Editing an antibody Fv against OIG-4

The target is immunoglobulin domain-containing protein oig-4, from Caenorhabditis elegans.

Target sequence: RGGRRGGKGKGKSNLQFAQVAEFSLVQTVLSDNRSAQIITGSHFSQTYRLGYKLLIICKARGDPRPTIKWYKEGAEIQPKASIHYYEKPIENDTIWSKLEVDPATMGDQGVYACVANNPHGVMAKNFKAEYTY

Starting Fv, numbered sequentially along each chain: VH: QVQLVQSGAEVKKPGASVKVSCKASGYSFKSYAINWMRQAPGQGLEWMGWITSNSRYKTYADKFQGRVTFTLDTSISTAYMELSRLRSDDTAVYYCAREEHLKDGFIITKWGQGTLVTVSS VL: DVVMTQSPLSLPVTLGQPASISCRSSQSLLFGIDQNELHWYLQKPGQSPQLLIYLASYRYWGVPDRFSGSGSGTDFTLKISRVEAEDVGVYYCMQPLYLYPTFGQGTKLEIK

Predicted structure:
């Protein structure tokens, strides 16, 4: 382990899956048809204007219905006043999730991920957010 | 045929509470969100919030946070909106409406008939 | 909040003539590649609102084909090719994309 302890003992739930997902755009897991699958979402490349809203959406299906968690640059996004989450269940197997940053600033640029998870599998999708003038 | 039938008109004094019911029929109540809107006399439409019939997630517009409560009784396919500490500017027609998922969008499609709530001393 | 601005607010029209209503949002309503989250409603006198057009350009079930919607991003238009007496009422655009869905101010269409 060489004295580098970046991820050891950090206590993040699903950190191992989040790290794998950080390096992939869309990952198909060969498992039974019950595994969490991200079926739609925002475009991979997201642009936003400074002071306006940054919006990223992710929809996942599975049996049981998956949970979705949001990450930025490999870390689970922490609550703050500019960050809002909204979820909608669809049918008995699908969850729609929205991450909204308002107002969005220069510091909100970077790689975001939604990670869908259920007992039968995990899938992640990345989104690159960049501001424009 | 999809129907949303709301409770009847109410007259209330300032400071009181009102609870409007919205009974859904003609479709599976599960997996469809109910939105609440209001319209003051001669004014436009204002979104108040939303509740899902499956997961009990709720969202209230900031203007109503702390004064409004949405609840469901899934055994009778009925949604409720309760607004407390009523003021004269809460006089409005209150609507419930069903949301559909169409072409990957969430669309408010069917509206109840509206419930007039009048707040006067 | 996302501000929805309609123009005109009052629209007197002669029967049989076309009508056009503009809606502009303060922020883009484009989701993904080509999905614009913008809906149009008609509230006829004494009635609750009814959906006309969803996702900028799709007519809802039962809506006559004289109604059409177009636009993308921040600028949207509802057109009626030939206005009929039953089209009288207030037209609202609405966005559900951003937290706290918002409506435009309304455009009152009247027969002159």
């Amino acid at each position: 382990r060489g004295g580098r302890r970046g991820g050891k003992g950090k206590g993040k739930s699903n950190l191992q899956f989040a790290q794998v997902a950080e390096f992939s755009l869309v990952q198909t897991v060969l498992s039974d048809n019950r595994s969490a699958q991200i079926i739609t979402g925002s475009h991979f490349s997201q642009t936003y204007r400074l002071g306006y809203k940054l919006l990223i959406i992710c929809k996942a299906r599975g049996d049981p219905r998956p949970t979705i968690k949001w990450y930025k640059e490999g870390a689970e996004i922490q609550p703050k006043a500019s960050i809002h989450y909204y979820e909608k269940p669809i049918e008995n197997d699908t969850i729609w999730s929205k991450l909204e940053v308002d107002p969005a600033t220069m510091g909100d640029q970077g790689v975001y991920a939604c990670v869908a998870n259920n007992p039968h599998g995990v899938m992640a999708k990345n989104f690159k957010a960049e501001y424009t003038y | 045929q999809v129907q949303l039938v709301q409770s009847g008109a109410e007259v209330k004094k300032p400071g009181a509470s009102v609870k409007v019911s919205c009974k859904a029929s003609g479709y599976s109540f599960k997996s469809y969100a109910i939105n609440w809107m209001r319209q003051a006399p001669g004014q436009g439409l204002e979104w108040m919030g939303w509740i899902t019939s499956n997961s009990r997630y709720k969202t209230y517009a900031d203007k109503f946070q702390g004064r409004v409560t949405f609840t469901l009784d899934t055994s009778i396919s009925t949604a409720y909106m309760e607004l407390s500490r009523l003021r004269s500017d809460d006089t409005a027609v209150y609507y419930c409406a069903r949301e559909e998922h169409l072409k990957d969008g969430f669309i408010i499609t069917k509206w109840g008939q509206g419930t007039l709530v009048t707040v006067s001393s | 909040d996302v501000v929805m601005t309609q123009s005109p607010l009052s629209l007197p029209v002669t029967l049989g003539q076309p009508a056009s209503i503009s809606c502009r949002s303060s922020q883009s309503l484009l989701f993904g590649i080509d999905q614009n989250e913008l809906h149009w409603y008609l509230q006829k006198p004494g009635q609750s609102p009814q959906l006309l057009i969803y996702l900028a350009s799709y007519r809802y079930w039962g809506v006559p084909d004289r109604f059409s919607g177009s636009g993308s991003g921040t600028d949207f238009t509802l057109k009626i090719s030939r206005v009929e007496a039953e089209d009288v009422g207030v037209y609202y655009c609405m966005q559900p994309l951003y937290l706290y869905p918002t409506f435009g101010q309304g455009t009152k269409l009247e027969i002159k």

Every structure and every effect on binding here is a computational prediction, not a measurement.

The first trial makes light-chain G32N in CDR-L1, and the binder is predicted to be a stronger hit than the start. The starting design has no reliable placement on the target. Now Asn32 hydrogen-bonds to the backbone of target Gly41 and His43 and rests against Ser42. Its amide plausibly anchors the loop in a way glycine cannot. This becomes the parent sequence, the best design so far and the base for further edits.

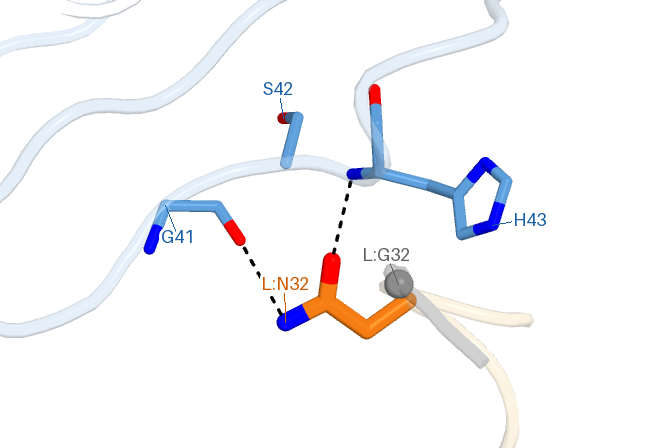
Light-chain G32N beside target Gly41, Ser42 and His43, with the old residue gray, the new one orange and the target blue. The close-ups each come from a single predicted structure, whose polar contacts are dashed; the description keeps to bonds found in a majority of the models.

Trial 2 combines heavy-chain T59I with light-chain Q27W, F31Y and L97Y, and is predicted to leave the binder far less able to bind. In the parent, heavy-chain Thr59 meets target Tyr86, while light-chain Gln27, Phe31 and Leu97 cover a patch including target Lys53, Leu55 and Ile57. The variant cannot be placed with confidence. Larger side chains may crowd these sites, but no single edit can be blamed, and none is kept.

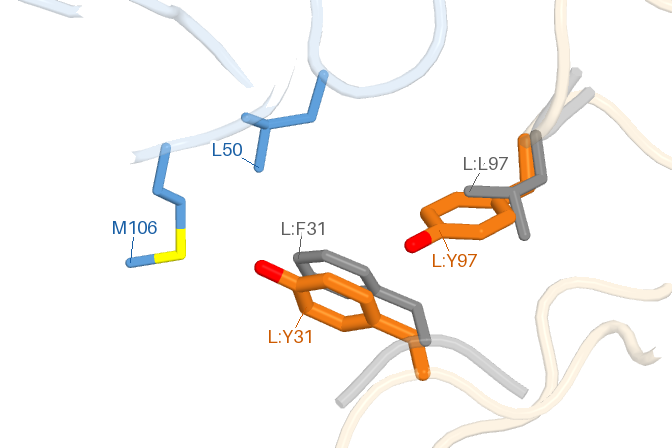
Light-chain L97Y and F31Y with target Leu50 and Met106, the parent overlaid on the variant's pose.

With light-chain L99S in trial 3, the modelled binder engages the target more readily. In CDR-L3, Leu99 leans on target Tyr86 and Glu100 and can hydrogen-bond only through its backbone. Serine adds side-chain hydrogen bonds to target Lys53 and Glu100, suggesting that this charged patch prefers a small hydroxyl group to a hydrocarbon. Heavy-chain His101 also gains a hydrogen bond to target Lys59. The edit is kept.

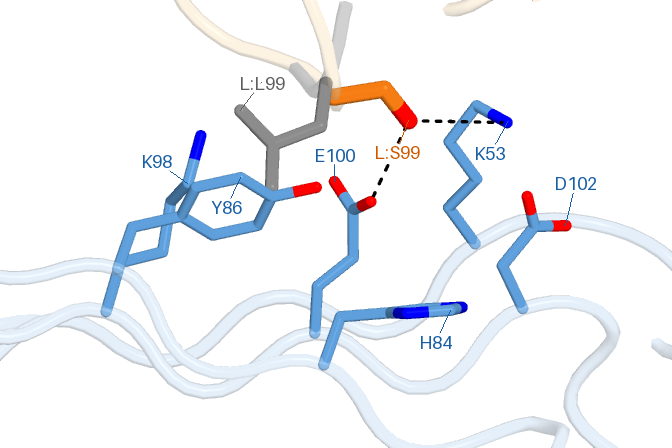
Light-chain L99S among target Lys53, Tyr86, Lys98 and Glu100.

Given heavy-chain T52L and S53R plus light-chain F31Y and S99T in trial 4, binding is expected to improve. Light-chain Thr99 hydrogen-bonds to target Lys98 and Glu100 and restores contact with Tyr86, perhaps through its extra methyl group. Light-chain Tyr31 keeps target Ile57 but trades Ser42 and Leu55 for Gly41. Heavy-chain Leu52 and Arg53 both touch target Pro89, a new contact for position 53. A few contacts disappear elsewhere, including the heavy-chain His101 hydrogen bond. All four edits carry forward and share the credit.

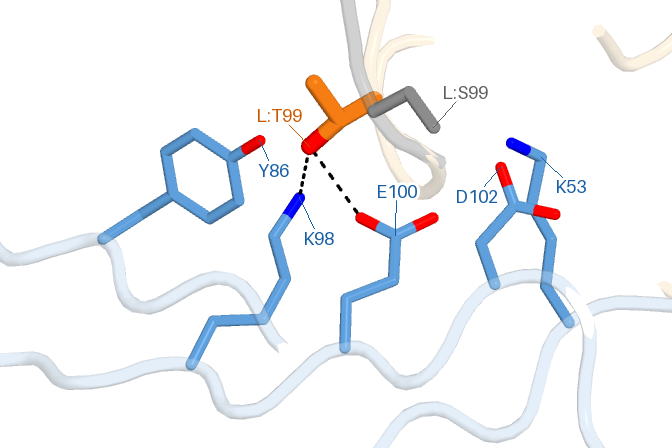
Light-chain S99T among target Lys53, Tyr86, Lys98 and Glu100.

Trial 5 looks at heavy-chain W50D, which leaves predicted binding about where it was. In CDR-H2, Trp50 lies against target Lys88, and aspartate forms a salt bridge with that same lysine. Lysine offers both a hydrocarbon stem and a charged tip, so one interaction may simply substitute for the other. The parent sequence keeps tryptophan.

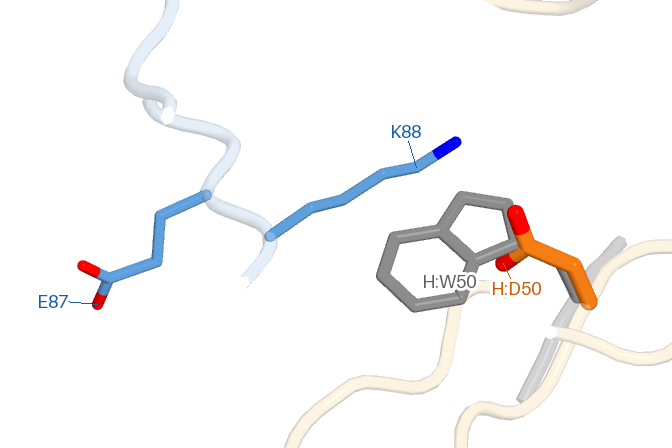
Heavy-chain W50D next to target Glu87 and Lys88.

In trial 6, the binder bearing heavy-chain R53S and light-chain Y31F, N32G and T99L is predicted to fall far short of the parent sequence. All four restore starting residues. Light-chain Gly32 loses the hydrogen bond to target Gly41, and light-chain Leu99 loses the side-chain bonds to target Lys98 and Glu100. Heavy-chain Ser53 also lets go of target Pro89. The earlier single edits make positions 32 and 99 the likeliest causes. The set is dropped.

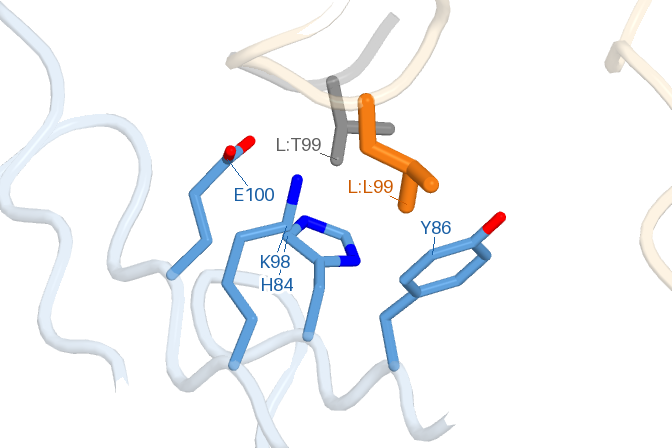
Light-chain T99L with target His84, Tyr86, Lys98 and Glu100.

Heavy-chain E99W, in trial 7, gives a far weaker predicted hit. The parent's Glu99, in CDR-H3, forms a salt bridge with target Lys88, and with tryptophan there the binder has no dependable pose. Losing the charge, adding a bulky ring, or both could be responsible. Glutamate stays.

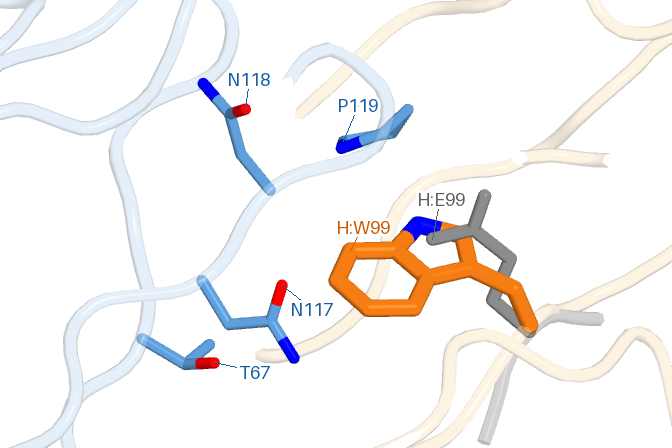
Heavy-chain E99W with target Thr67, Asn117, Asn118 and Pro119, the parent overlaid on the variant's pose.

The heavy-chain R53Y variant of trial 8 is expected to be about as able to bind as the parent sequence. Arg53 touches target Pro89 but also sits near the positive charge of target Arg65. Tyrosine makes no lasting contact, so lost packing may be offset by relief from repulsion. Arginine is retained.

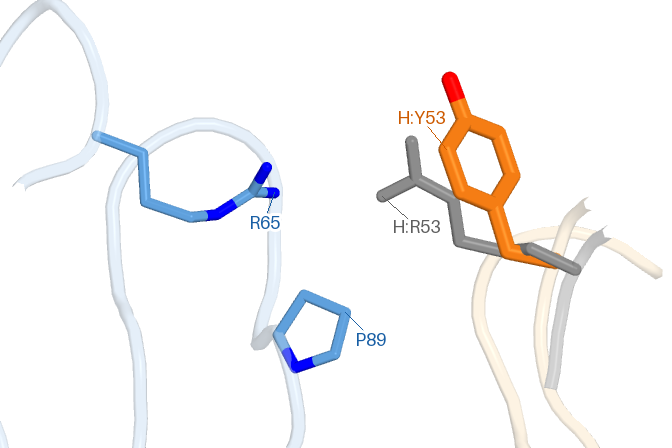
Heavy-chain R53Y near target Arg65 and Pro89.

With heavy-chain K30T and light-chain Y98F and Y100P in trial 9, the binder is predicted to bind more readily. Light-chain Phe98 lies against target Lys53 and Leu55 just as tyrosine does, and the other two positions have no stable contact before or after. These contacts do not explain the gain, though proline might stiffen CDR-L3 in a useful shape. All three edits enter the parent sequence.

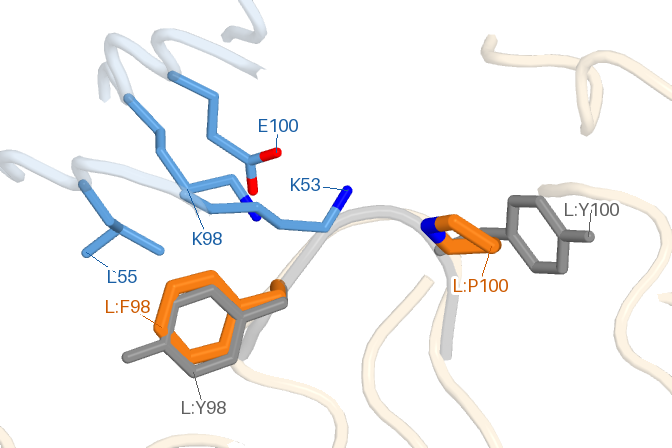
Light-chain Y98F and Y100P with target Lys53, Leu55, Lys98 and Glu100.

Given heavy-chain S28N and R53G plus light-chain I33D and E37D in trial 10, expected binding is slightly diminished. Heavy-chain Gly53 gives up the arginine's contact with target Pro89 and its hydrogen bond to the backbone of target Glu91. Light-chain Asp33 only grazes target His43, where isoleucine sits against it. The other two positions make no regular contact, so these modest losses may account for the dip. Nothing is kept.

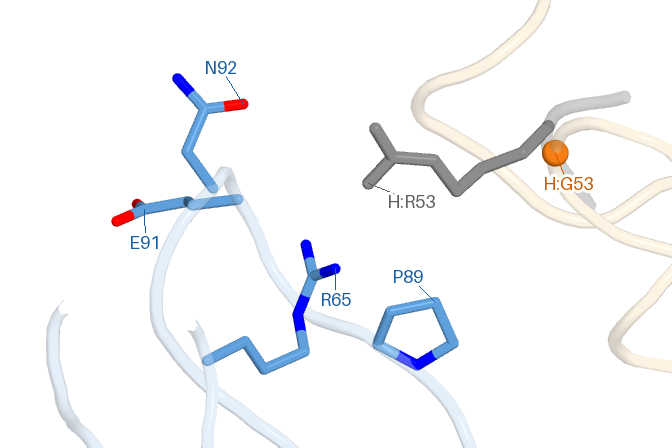
Heavy-chain R53G with target Arg65, Pro89, Glu91 and Asn92.

Trial 11 looks at light-chain F98E, which impairs predicted binding. Glutamate still reaches target Lys53 and Leu55 but forms no salt bridge with the lysine, and a carboxylate is probably a poorer neighbor for leucine than an aromatic ring. Nearby, light-chain Gln27 exchanges its hold on target Lys53 for a hydrogen bond to target Arg49, and light-chain Ile33 leaves target His43. Phenylalanine stays.

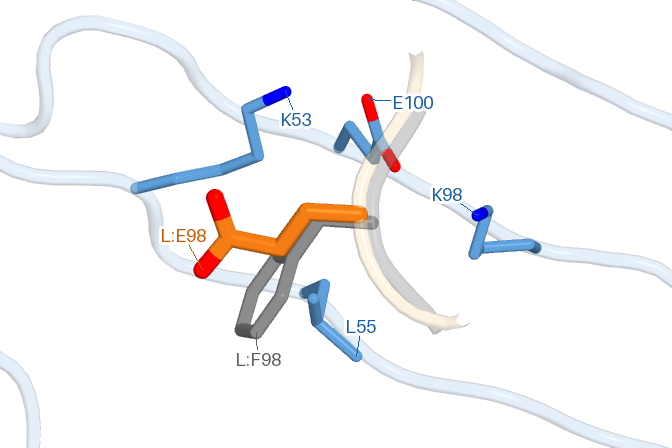
Light-chain F98E with target Lys53, Leu55, Lys98 and Glu100.

In trial 12, the binder bearing heavy-chain S31K and light-chain Y31F, F98Y and T99L is predicted to underperform the parent sequence by a wide margin. No trustworthy pose emerges. Heavy-chain Ser31 has no regular contact to lose, and light-chain Phe31 and Tyr98 both appear in earlier docked designs. Leucine cannot make the side-chain hydrogen bond from light-chain Thr99 to target Lys98, which makes it a suspect, though it too has docked before. The combination is discarded.

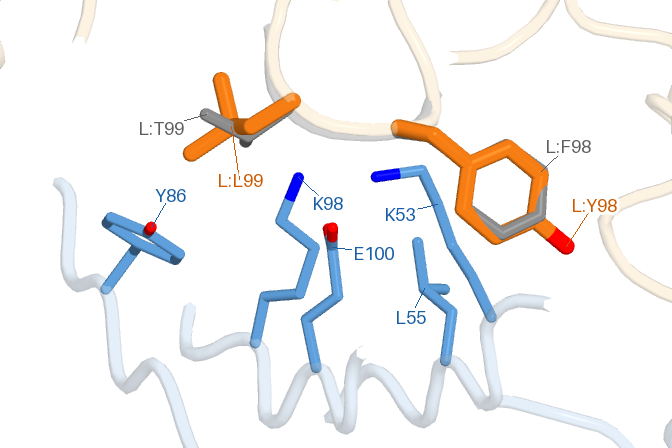
Light-chain T99L and F98Y with target Lys53, Leu55, Tyr86, Lys98 and Glu100.

Heavy-chain H101P and T109D with light-chain Y60D, in trial 13, give a weaker predicted hit. Heavy-chain Pro101 touches target Ile90 as histidine does, and the other two sites make no lasting contact. The losses lie elsewhere: heavy-chain Asp104 loses its salt bridge to target Lys59, and CDR-H2 loses some packing against target Glu87 and Pro89. The edits may reshape CDR-H3 and disturb its neighbor. The parent sequence stands.

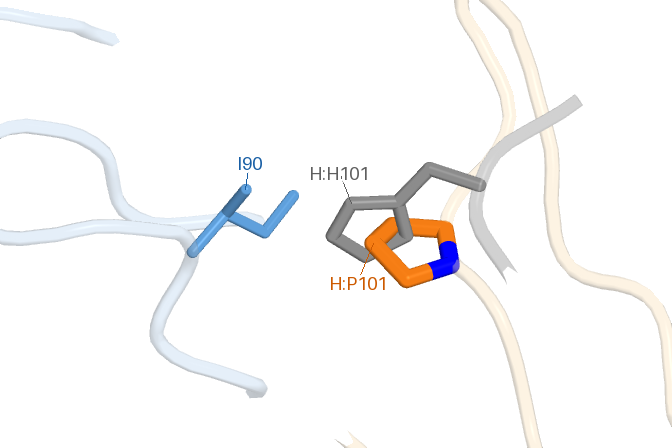
Heavy-chain H101P beside target Ile90.

Trial 14 makes heavy-chain R53I, E99D and D104Q with light-chain I33Q, and is expected to leave the binder far less able to bind. Its placement becomes uncertain. In the parent, heavy-chain Glu99 and Asp104 pair with target Lys88 and Lys59, and these edits shorten one acid and neutralize the other. Earlier changes at the other two positions cost little, so the salt bridges are the likelier explanation. None of the edits is kept.

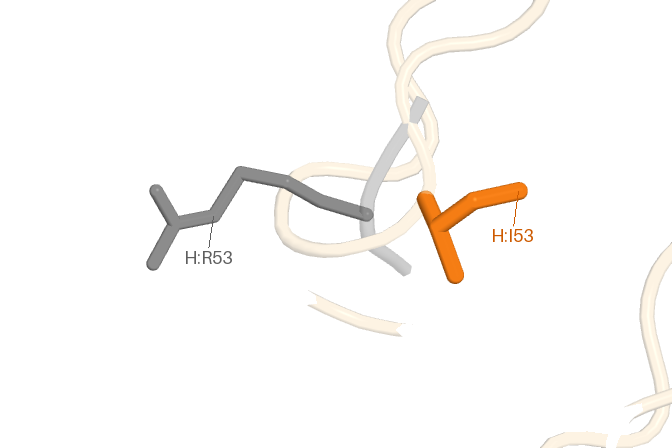
Heavy-chain R53I, with the parent overlaid on the variant's pose.

Given heavy-chain Y57M and T59Y plus light-chain Q27E and P96E in trial 15, predicted binding is greatly diminished. Heavy-chain Met57 keeps target Pro89 but loses Glu87, and heavy-chain Arg53 releases target Pro89 and Glu91. Heavy-chain Tyr59 and light-chain Glu27 retain the old contacts, while light-chain position 96 only brushes the target either way. A looser CDR-H2 may contribute, but the contacts do not fully explain so large a drop. The parent sequence is unchanged.

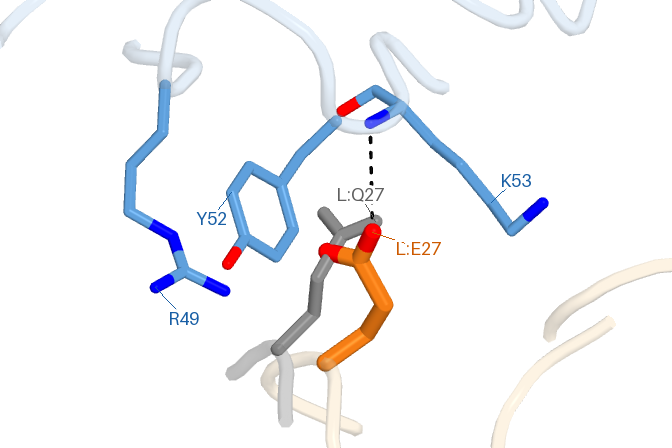
Light-chain Q27E with target Arg49, Tyr52 and Lys53.

With heavy-chain L52F and H101F and light-chain N32S and L97W in trial 16, the modelled binder engages far less readily. The new rings keep the old contacts, with heavy-chain Phe101 adding target Lys59 and light-chain Trp97 adding target Ile57. However, light-chain Ser32 loses the asparagine's already faint contact, and its CDR-L1 neighbors lose their packing against target Ser42 and His43. Extra bulk may push that loop away. These edits are dropped.

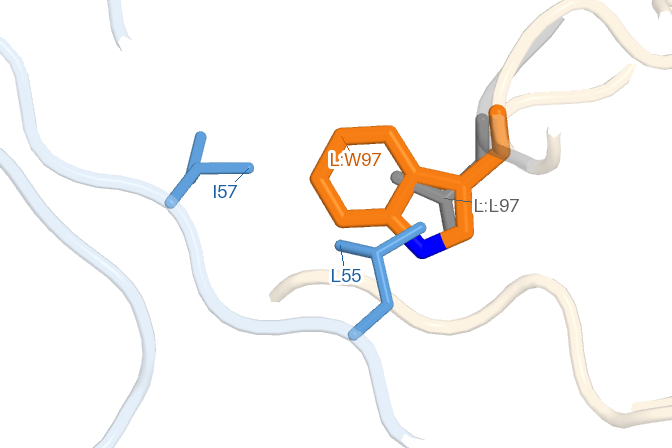
Light-chain L97W beside target Leu55 and Ile57.

Trial 17 looks at heavy-chain G105L, which severely impairs predicted binding. Neither residue makes a stable target contact, yet heavy-chain Arg53, Tyr57 and His101 lose their packing against target Pro89, Glu87 and Ile90, and CDR-H2 picks up contacts with target Arg4. Glycine probably permits a turn or tight fit in CDR-H3 that leucine cannot, and it stays.

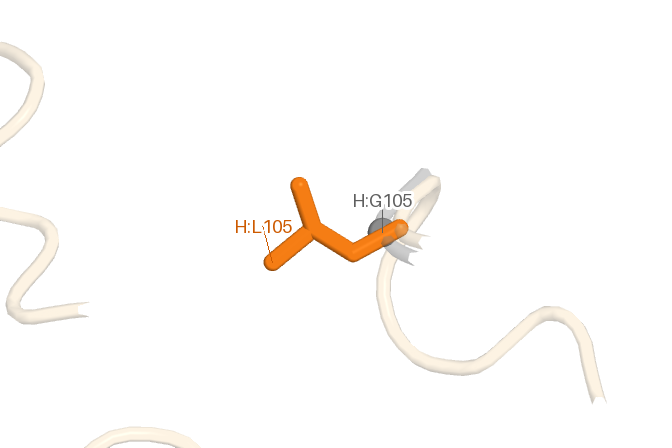
Heavy-chain G105L in close-up.

The best design overall is the one from trial 9, with a confidently modelled interface and far better predicted binding than the start. It carries heavy-chain K30T, T52L and S53R and light-chain F31Y, G32N, Y98F, L99T and Y100P.

Final Fv: VH: QVQLVQSGAEVKKPGASVKVSCKASGYSFTSYAINWMRQAPGQGLEWMGWILRNSRYKTYADKFQGRVTFTLDTSISTAYMELSRLRSDDTAVYYCAREEHLKDGFIITKWGQGTLVTVSS VL: DVVMTQSPLSLPVTLGQPASISCRSSQSLLYNIDQNELHWYLQKPGQSPQLLIYLASYRYWGVPDRFSGSGSGTDFTLKISRVEAEDVGVYYCMQPLFTPPTFGQGTKLEIK

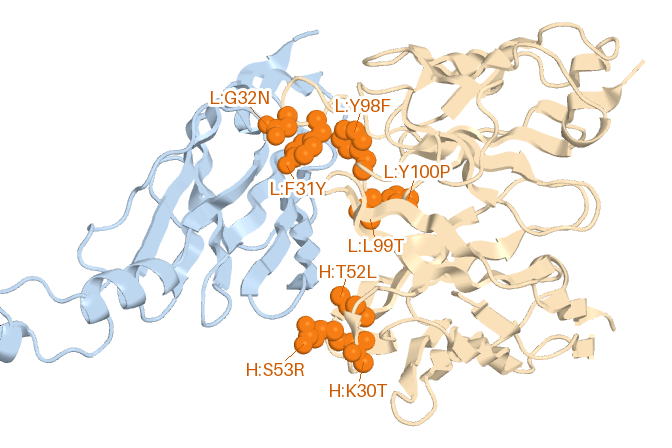
The whole final complex, with the target pale blue, the binder pale orange and side chains that differ from the start as orange spheres.

On the light chain, the predictions favor a small hydroxyl side chain at position 99, facing target Lys53, Lys98 and Glu100, and asparagine at 32, beside target Gly41 to His43. They prefer an aromatic ring to glutamate at 98, against target Lys53 and Leu55. Light-chain Gln27, Tyr31, Ile33 and Leu97 fill out this surface, though none is tested alone.

On the heavy chain, they favor keeping the acids Glu99 and Asp104 opposite target Lys88 and Lys59, with more direct evidence for Glu99, and keeping glycine at 105. Heavy-chain Leu52, Tyr57, Thr59, His101 and Phe106 supply packing along the target strand from Tyr86 to Ile90. Heavy-chain position 50 accepts tryptophan or aspartate, and 53 accepts arginine or tyrosine.

The predictions argue against leucine at light-chain 99, bulky replacements at heavy-chain 99 or 105, and the sets that put several larger aromatic rings into the interface at once. They favor modest polar groups that hydrogen-bond to the target, acids for its lysines in CDR-H3, and care with loop residues even where they make no contact.